# Side-chain substitutions in a minibinder against chorismate mutase

A binder for this site on an Alcaligenaceae chorismate mutase had to cover two kinds of surface at once. One was helical, with nonpolar side chains lying among charged ones. The other was an acidic loop near the end of the chain, offering backbone groups for hydrogen bonding. The chemical problem was to cover the nonpolar atoms closely without depriving polar groups of partners.

Target sequence: MSKPAMHNDERPAVERTLDAVRRDVAEIDRQIIAGLATRERLAAEAVRFKRSAADITDLPLRANLLARIDRQAADAGVSRALAHAVYNAILDVSIPRQLELFANRHVEPTSERD

Starting minibinder, 93 residues: GKSVRQNYRLKYKGKSYKLRITASKKGVSIKPLDKNIKTKEDKEFAKIVKKVYKKYKSFTLKQLRKELAYPIDGNPITLLLIVAMAKELRELQ

The predicted pose of the binder on its target:
């Protein structure tokens, strides 16, 4: 009566499957979405400290952010083209949304209807 | 044709001004409601409103949002007026 064989698991490294790669990508996508959610909450929090709509659309501040992103992308080995496309898309959505939040306190709809 | 309309109040240089914004399939209009244009500030505000209307009356919601992200005119009042116009275009949809 033999026991189940125990194998020494010194086989060559298993080649990755497409499904395994896809699972890893999906996990990274979840992390990216979580980071975006946090970023949106922080951007909304920051709006409360802005004194002018121009402070939200400050183009020199936007340029400074993109310069920081360039350095972070280089350090992480991310292409500059990808990093810029992503962060420009984020800001293209975020800045108008921040202006809408700001405007809720500064351009007030009246209760009167015409 | 369908349209939406909303009255707004906003401050410019310490004074409150009233506006009406109307959005329809033809575009978005902005009309001052204050009758007494007497001070330098009143004239400045009226000029800003007229300039904003002339420039943006035919913009789509997408175009207005692009302008807010990349403003050619960073005047704070202009930005707030564009936001209000975009809000009414969104309401129309």
């Amino acid at each position: 009566m033999s026991k189940p064989a125990m194998h020494n698991d010194e086989r060559p490294a298993v080649e990755r499957t497409l499904d395994a790669v896809r699972r890893d990508v999906a996990e990274i996508d979840r992390q990216i979405i979580a980071g975006l959610a946090t970023r949106e909450r922080l951007a909304a929090e920051a709006v409360r400290f802005k004194r002018s709509a121009a402070d939200i659309t400050d183009l020199p501040l936007r340029a400074n952010l993109l310069a920081r992103i360039d350095r972070q992308a280089a350090d992480a080995g991310v292409s500059r083209a990808l990093a810029h496309a992503v962060y420009n898309a984020i800001l293209d959505v975020s800045i108008p949304r921040q202006l809408e939040l700001f405007a809720n306190r500064h351009v007030e709809p009246t209760s009167e209807r015409d | 044709g369908k349209s939406v309309r909303q009255n707004y109040r906003l401050k410019y240089k310490g004074k409150s001004y009233k506006l009406r914004i109307t959005a329809s399939k033809k575009g978005v209009s902005i009309k001052p409601l204050d009758k007494n244009i007497k001070t330098k500030e009143d004239k400045e505000f009226a000029k800003i409103v007229k300039k904003v209307y002339k420039k943006y009356k035919s913009f789509t919601l997408k175009q207005l949002r692009k302008e807010l992200a990349y403003p050619i005119d960073g005047n704070p009042i202009t930005l707030l007026l564009i936001v209000a116009m975009a809000k009414e275009l969104r309401e129309l949809q």

All structures here were computed, and the outcomes reflect predictions about the interface, not measurements of affinity.

At the start, the binder's strand 1 ran along the target loop from Val107 to Asp114. Its helices 2 and 3, and the loop joining them, faced the target's helices. Each candidate carried one or two binder substitutions and was compared with the parent, the best design up to that point.

## N7L

N7L produced a large predicted loss. In the parent, Asn7 on strand 1 had formed a backbone-to-backbone hydrogen bond with the target's Thr110, whereas the candidate could not be placed reliably on the target. Leucine has the same backbone groups, so that bond alone did not explain the result. A polar side chain may have suited this acidic loop better.

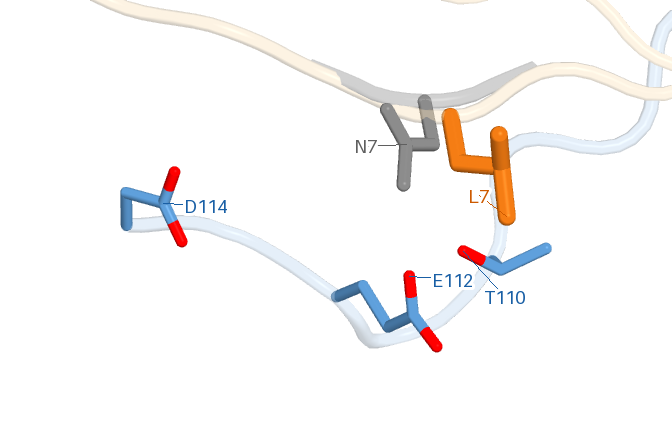
N7L near the target's Thr110, Glu112 and Asp114, with the old side chain gray, the new one orange and target residues blue. These views use one predicted model apiece and draw its polar contacts as dashes; the text counts only contacts that most of the models share.

## R5V and L80F

Combining R5V with L80F also gave a large predicted loss, and no dependable binding mode emerged. Arg5 on strand 1 had lain against the target's Asp114, while Leu80 on helix 3 had nestled among the target's Ala53, Phe102, Ala103 and Val107. Valine removed a positive charge beside an acid, and phenylalanine put a rigid ring into a closely surrounded space. Either could have been responsible.

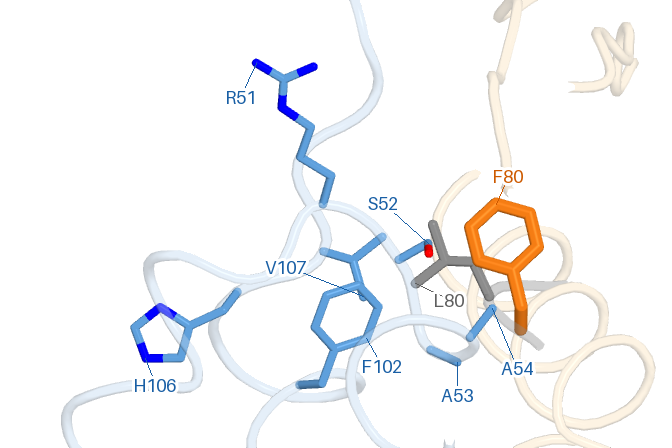
L80F among target residues including Ala53, Phe102 and Val107.

## Y8K and K87H

The candidate with Y8K and K87H showed a predicted loss. Tyr8 on strand 1 had covered the target's Val107 and Pro109, and Lys87 on helix 3 had hydrogen-bonded to the target's Asn104. The new complex was too uncertain for its contacts to be read. Lysine lacks tyrosine's broad face and histidine lacks lysine's reach, so both substitutions were plausible causes.

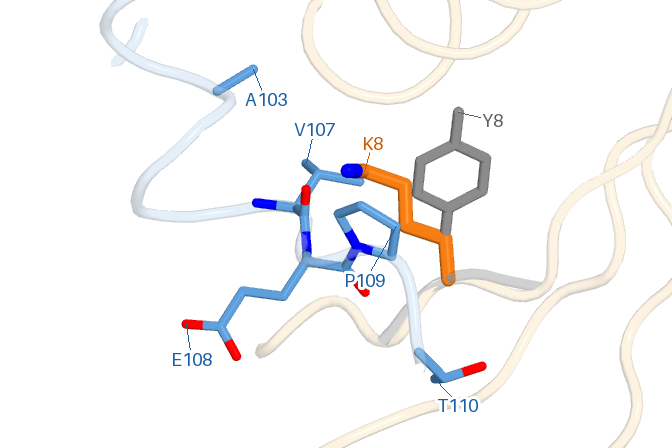
Y8K laid onto the parent's pose, near the target's Val107, Glu108 and Pro109.

## Y70H

Y70H brought a predicted gain and became the parent. Tyr70, in the loop after helix 2, had rested against the target's Arg62 and Asp92 and hydrogen-bonded to both. His70 kept only a hydrogen bond to Asp92.

The design therefore improved with fewer contacts at this position. One inference was that the smaller imidazole ring could serve the carboxylate while fitting more easily beside these charged residues, though the contacts did not establish this.

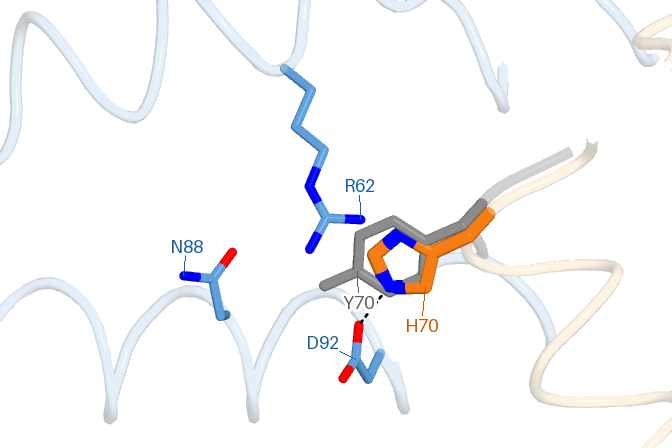
Y70H with the target's Arg62, Asn88 and Asp92.

## Q6K and A69V

A large predicted loss followed Q6K and A69V, leaving the binder's position unresolved. Gln6 on strand 1 had touched the target's Pro109 and hydrogen-bonded to the backbone of Ser111. Ala69 on helix 2 had sat against the target's Asp92 and Pro96, with its backbone hydrogen-bonded to the target's Arg62. Valine's branched side chain may have crowded that close approach, but the loss of the glutamine amide could also have mattered.

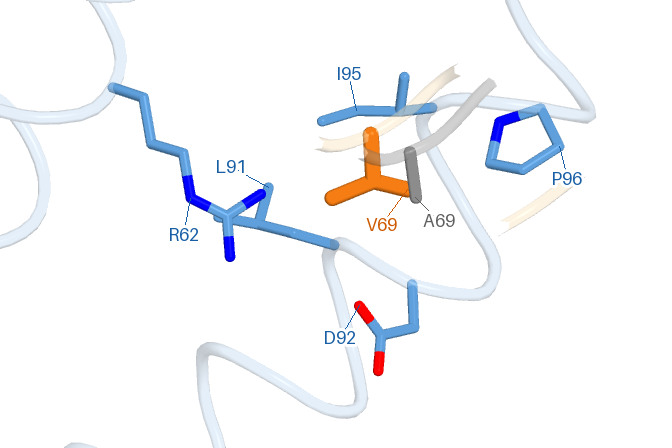
A69V beside target residues including Arg62, Asp92 and Pro96.

## R65F and E91K

R65F with E91K yielded a predicted gain, and both were carried forward. On helix 2, Arg65 had leaned on the target's Pro96, while Phe65 only grazed Pro96 and Glu100. On helix 3, Glu91 had formed a salt bridge with the target's Arg113, but Lys91 found no lasting partner. The binder's Glu88 lost its bridge to Arg113 too.

Strand 1 adjusted as well: Gln6 moved its hydrogen bond from the backbone of the target's Ser111 to that of Thr110, and Asn7 came against the target's Glu112. The acidic loop may have settled more favorably, but neither substitution could be credited separately.

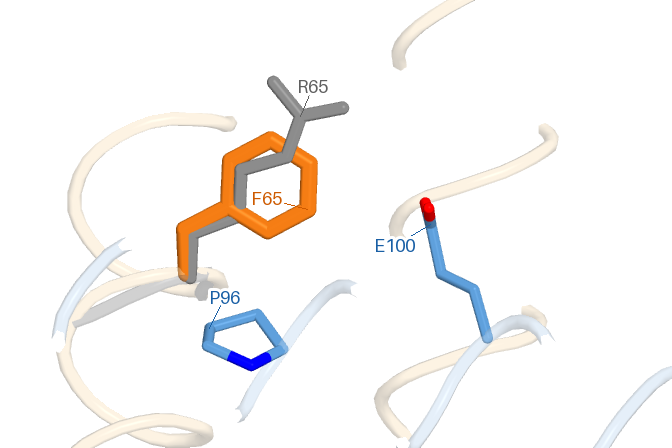
R65F with the target's Pro96 and Glu100.

## A69E and A84T

For A69E with A84T, the result was a large predicted loss. Glu69 placed a negative charge close to the target's Asp92 and lacked alanine's contact with Pro96 and backbone bond to Arg62. The neighboring His70 also lost its hydrogen bond to Asp92. On helix 3, Thr84 brushed the target's Ala103 and Val107, much as Ala84 had brushed Val107.

Further along that helix, the binder's Pro76 shifted from the target's Ala54 to Ser52, and its Val83 left the target's Ala103. Crowding and repulsion at position 69 seemed the likeliest explanation, although the pairing prevented a firm assignment.

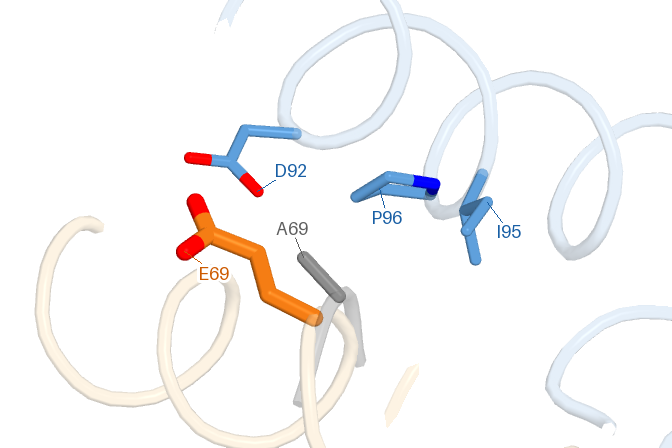
A69E facing the target's Asp92, Ile95 and Pro96.

## R5F and Y8L

Making R5F and Y8L together on strand 1 led to a large predicted loss, with no trustworthy model of the complex. In this parent, Arg5 had formed a salt bridge with the target's Asp114, which phenylalanine could not reproduce. Leucine kept position 8 hydrophobic but gave up the flat ring that had spanned the target's Val107 and Pro109. Charge, shape or both may have been at fault.

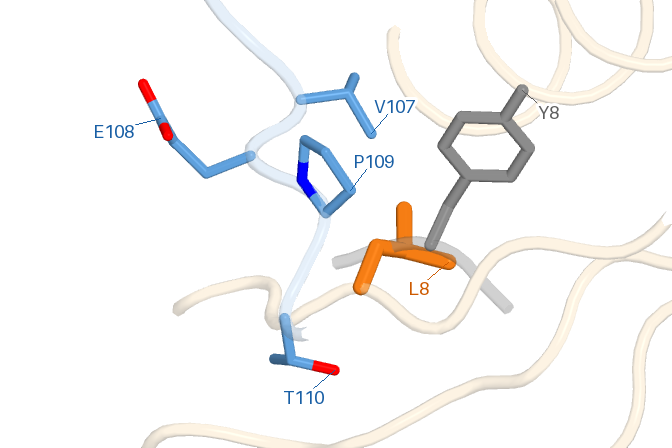
Y8L alongside the target's Val107, Glu108, Pro109 and Thr110.

## L68I

L68I alone caused a large predicted loss. Leu68 on helix 2 had fitted against the target's Pro96 and Leu99, but the isoleucine candidate had no well-defined placement. These two side chains are isomers, so hydrophobicity was hardly the issue. Isoleucine branches nearer the backbone, which probably spoiled the fit to the target or strained the binder's helix.

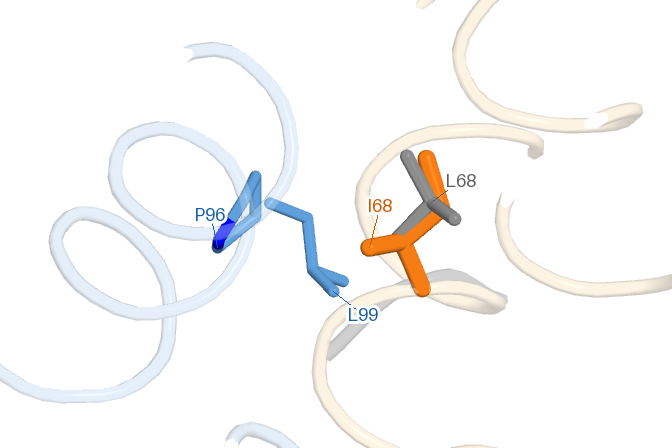
L68I against the target's Pro96 and Leu99.

## R9V and F65Y

R9V and F65Y resulted in a predicted loss. Val9 preserved the backbone hydrogen bond that Arg9 had made from strand 1 to the target's Glu108, and Tyr65 skimmed the target's Pro96 and Glu100 just as Phe65 had. The binder's Asn7, however, lost contact with the target's Glu112. Removing a positive charge beside the acidic loop may have hurt, but such similar contacts left the cause open.

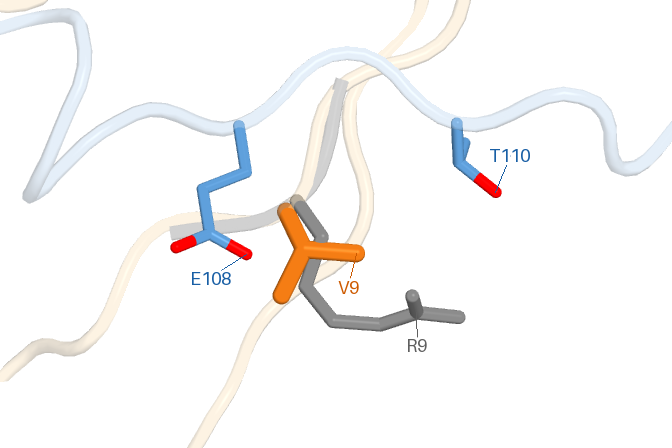
R9V near the target's Glu108 and Thr110.

## Y8A and L68F

The pair Y8A and L68F incurred a large predicted loss, and its binding geometry remained uncertain. Alanine removed the ring that had covered the target's Val107 and Pro109. Phenylalanine enlarged the side chain that had met the target's Pro96 and Leu99. If position 68 required leucine's particular shape, as L68I had suggested, that could account for the result, with or without a cost at position 8.

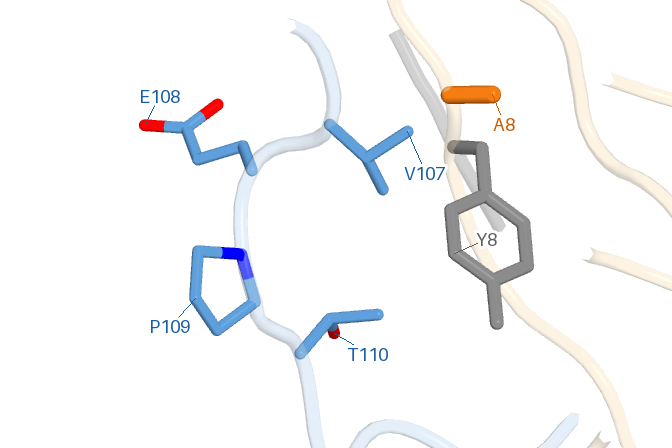
Y8A beside the target's Val107, Glu108, Pro109 and Thr110.

## A69W

With A69W, the predicted loss was large, and no convincing complex was obtained. Alanine's methyl group had rested on the target's Asp92 and Pro96, letting the binder's backbone reach the target's Arg62. Tryptophan probably could not fit in that space. This single substitution supported limited room as a shared explanation for the valine and glutamate candidates.

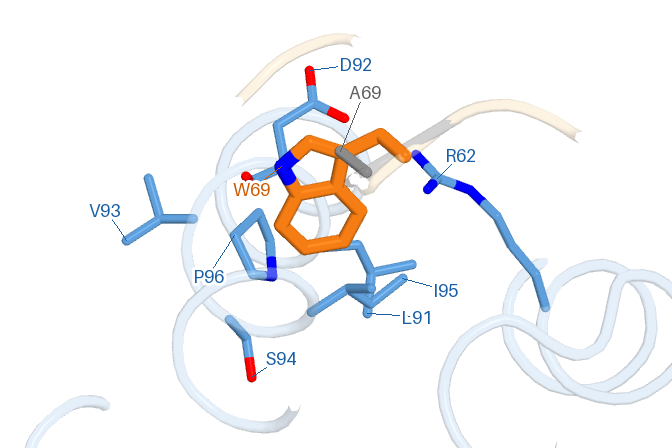
A69W laid onto the parent's pose, among target residues including Arg62, Asp92, Ile95 and Pro96.

## K18R and A84L

A predicted gain came from K18R with A84L, making this candidate the parent. Neither lysine nor arginine at position 18, on strand 2, held a consistent target contact in this comparison. Leu84 made firm contact with the target's Val107, which Ala84 had scarcely reached. Meanwhile, the binder's Asn7 and Val83 lost their contacts with the target's Glu112 and Ala103, respectively.

Better coverage of Val107 by a longer nonpolar side chain was a reasonable explanation, and threonine had been too short to provide it. A contribution from Arg18 could not be excluded.

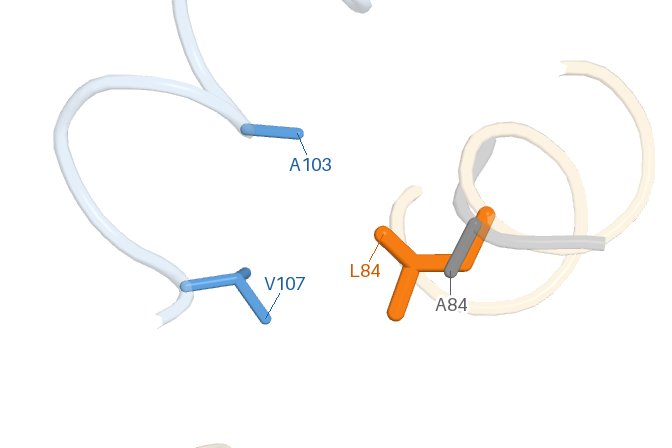
A84L with the target's Ala103 and Val107.

## L80F and V83N

L80F paired with V83N gave a large predicted loss and no reliable docked arrangement. Both lay on helix 3, where Leu80 had met the target's Ala53, Phe102, Ala103 and Val107, and Val83 had met its Leu99 and Glu100. Asparagine introduced a polar amide beside Leu99, while phenylalanine may have overfilled the adjacent space. L80F had now appeared in two large predicted losses, but never by itself.

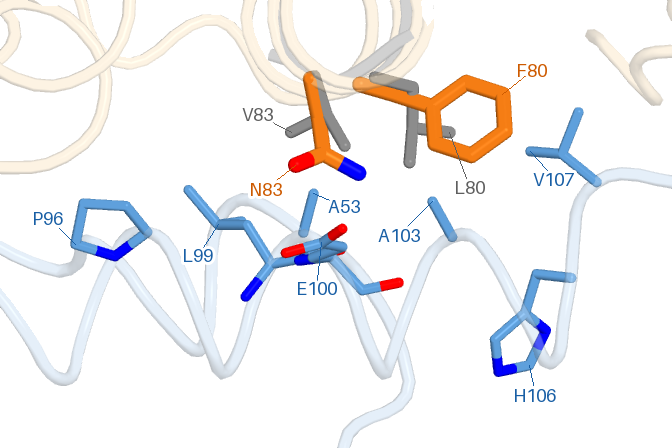
L80F and V83N laid onto the parent's pose, near target residues including Ala53, Leu99, Glu100, Ala103 and Val107.

## A69R and K87E

Introducing A69R and K87E caused a large predicted loss, with the binder's orientation poorly determined. Arginine might have complemented the target's Asp92, but it was far bulkier than Ala69 and brought positive charge toward the target's Arg62. Lys87 had lain along the target's Glu100 and hydrogen-bonded to Asn104, so glutamate there risked repulsion. Either substitution could have contributed, and the outcome again agreed with a size limit at position 69.

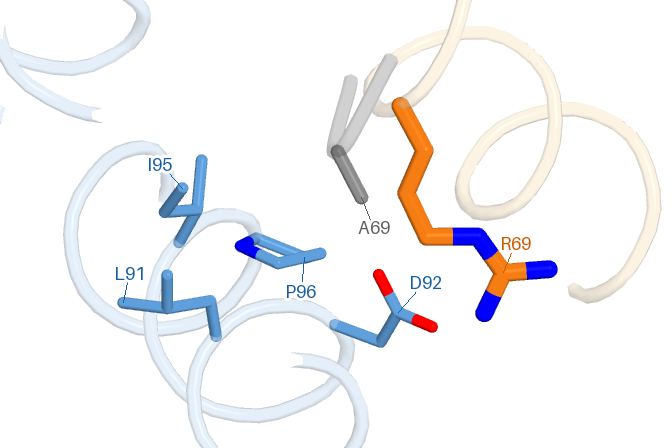
A69R near the target's Leu91, Asp92, Ile95 and Pro96.

## Q6H and L68E

Q6H and L68E together registered a large predicted loss, and their new contacts could not be assigned. Histidine replaced the glutamine that had hydrogen-bonded to the backbone of the target's Thr110. Glutamate replaced the leucine facing the target's Pro96 and Leu99. Burying a carboxylate against those nonpolar groups would be costly, making L68E the stronger suspect without clearing Q6H.

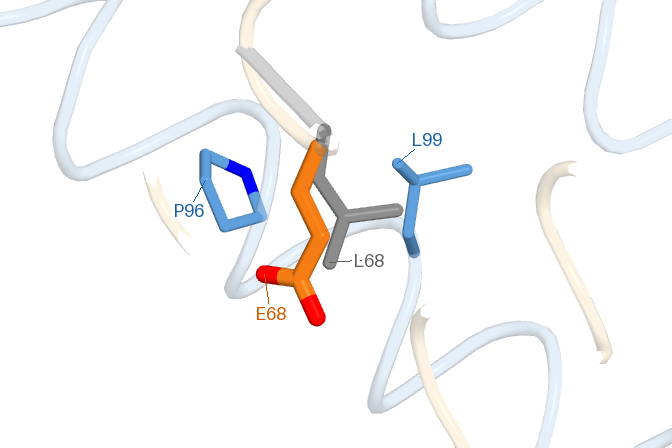
L68E laid onto the parent's pose, beside the target's Pro96 and Leu99.

## L79A

Shortening the side chain with L79A produced a predicted loss. Leu79 on helix 3 had reached the target's Ala53 and Thr57, whereas Ala79 touched its Leu99 instead. The binder's Pro76 gained contact with the target's Ala53, and its Leu80 drew away from the target's Val107. Leucine's bulk thus appeared both to cover the target and to keep helix 3 seated.

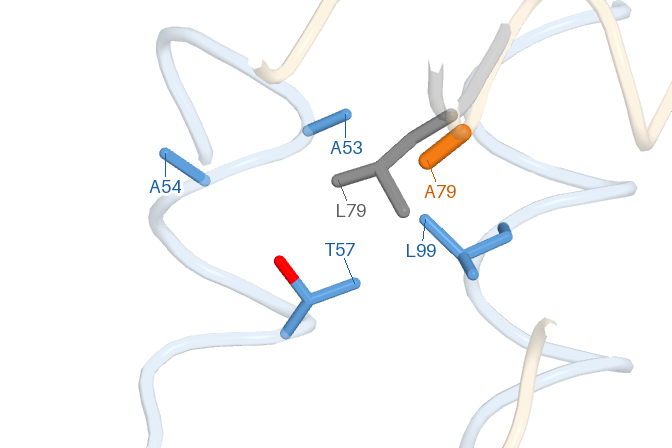
L79A with the target's Ala53, Ala54, Thr57 and Leu99.

## L19V and I72S

L19V with I72S delivered a predicted gain, and both were retained. Position 19 lay on strand 2 and position 72 in the loop before helix 3, and neither made sustained contact with the target before or after. The only new contact was between the binder's Pro76 and the target's Ser52. That contact had also appeared with A69E and A84T, so it was a weak explanation. An indirect effect on the binder's shape was possible.

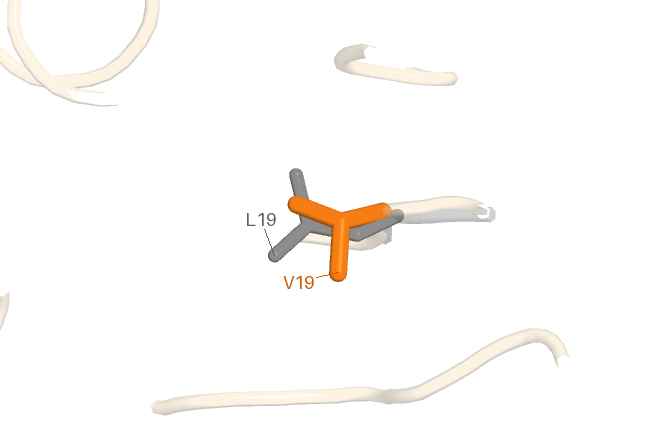
L19V in the binder, with no target residue close enough to be drawn.

## The resulting design and what the target favored

The L19V and I72S candidate was the best overall, with a confidently modelled interface and a large predicted gain over the start. It carried K18R, L19V, R65F, Y70H, I72S, A84L and E91K. In its model, Arg18 formed a salt bridge with the target's Glu112, a contact not steadily present when that substitution first appeared.

Final sequence: GKSVRQNYRLKYKGKSYRVRITASKKGVSIKPLDKNIKTKEDKEFAKIVKKVYKKYKSFTLKQLFKELAHPSDGNPITLLLIVLMAKELRKLQ

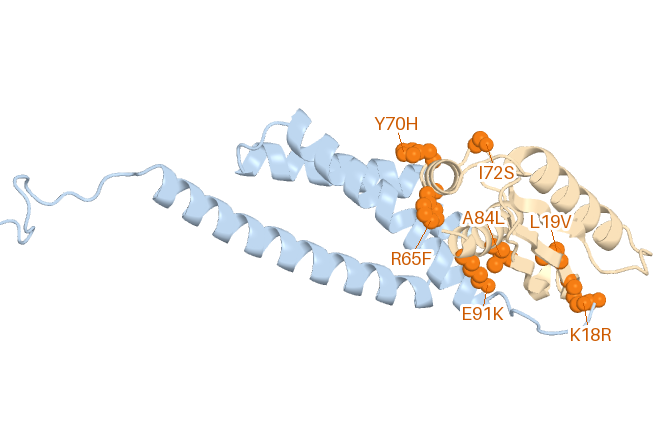
The whole final complex, with the target pale blue, the binder pale orange and side chains that differ from the start as orange spheres.

Against the target's helices, the predictions favored precise fit. The clearest evidence, from single substitutions, supported the binder's Leu68 against Pro96 and Leu99, a small Ala69 beside Asp92 and Pro96, His70 bonded to Asp92, and a full-sized Leu79 over Ala53 and Thr57. Paired substitutions suggested keeping the binder's Leu80, Val83 and Leu84 aliphatic over the surface from Leu99 to Val107, with Lys87 reaching the target's Asn104. The binder's Arg90 bridged to the target's Glu100 but was never varied.

Along the acidic loop, the favored design paired the backbones of its Asn7 and Arg9 with the target's Thr110 and Glu108, bonded Gln6 to Thr110, and laid Tyr8 over Val107 and Pro109. Its Arg5, Arg9 and Arg18 met the target's Asp114, Glu108 and Glu112, respectively.

The predictions argued most directly against leucine at binder position 7, altered branching at 68, added bulk at 69 and truncation at 79. Less decisively, they disfavored acids at 68, 69 or 87, an aromatic ring at 80, a polar residue at 83, and removal of the ring or positive charges from strand 1.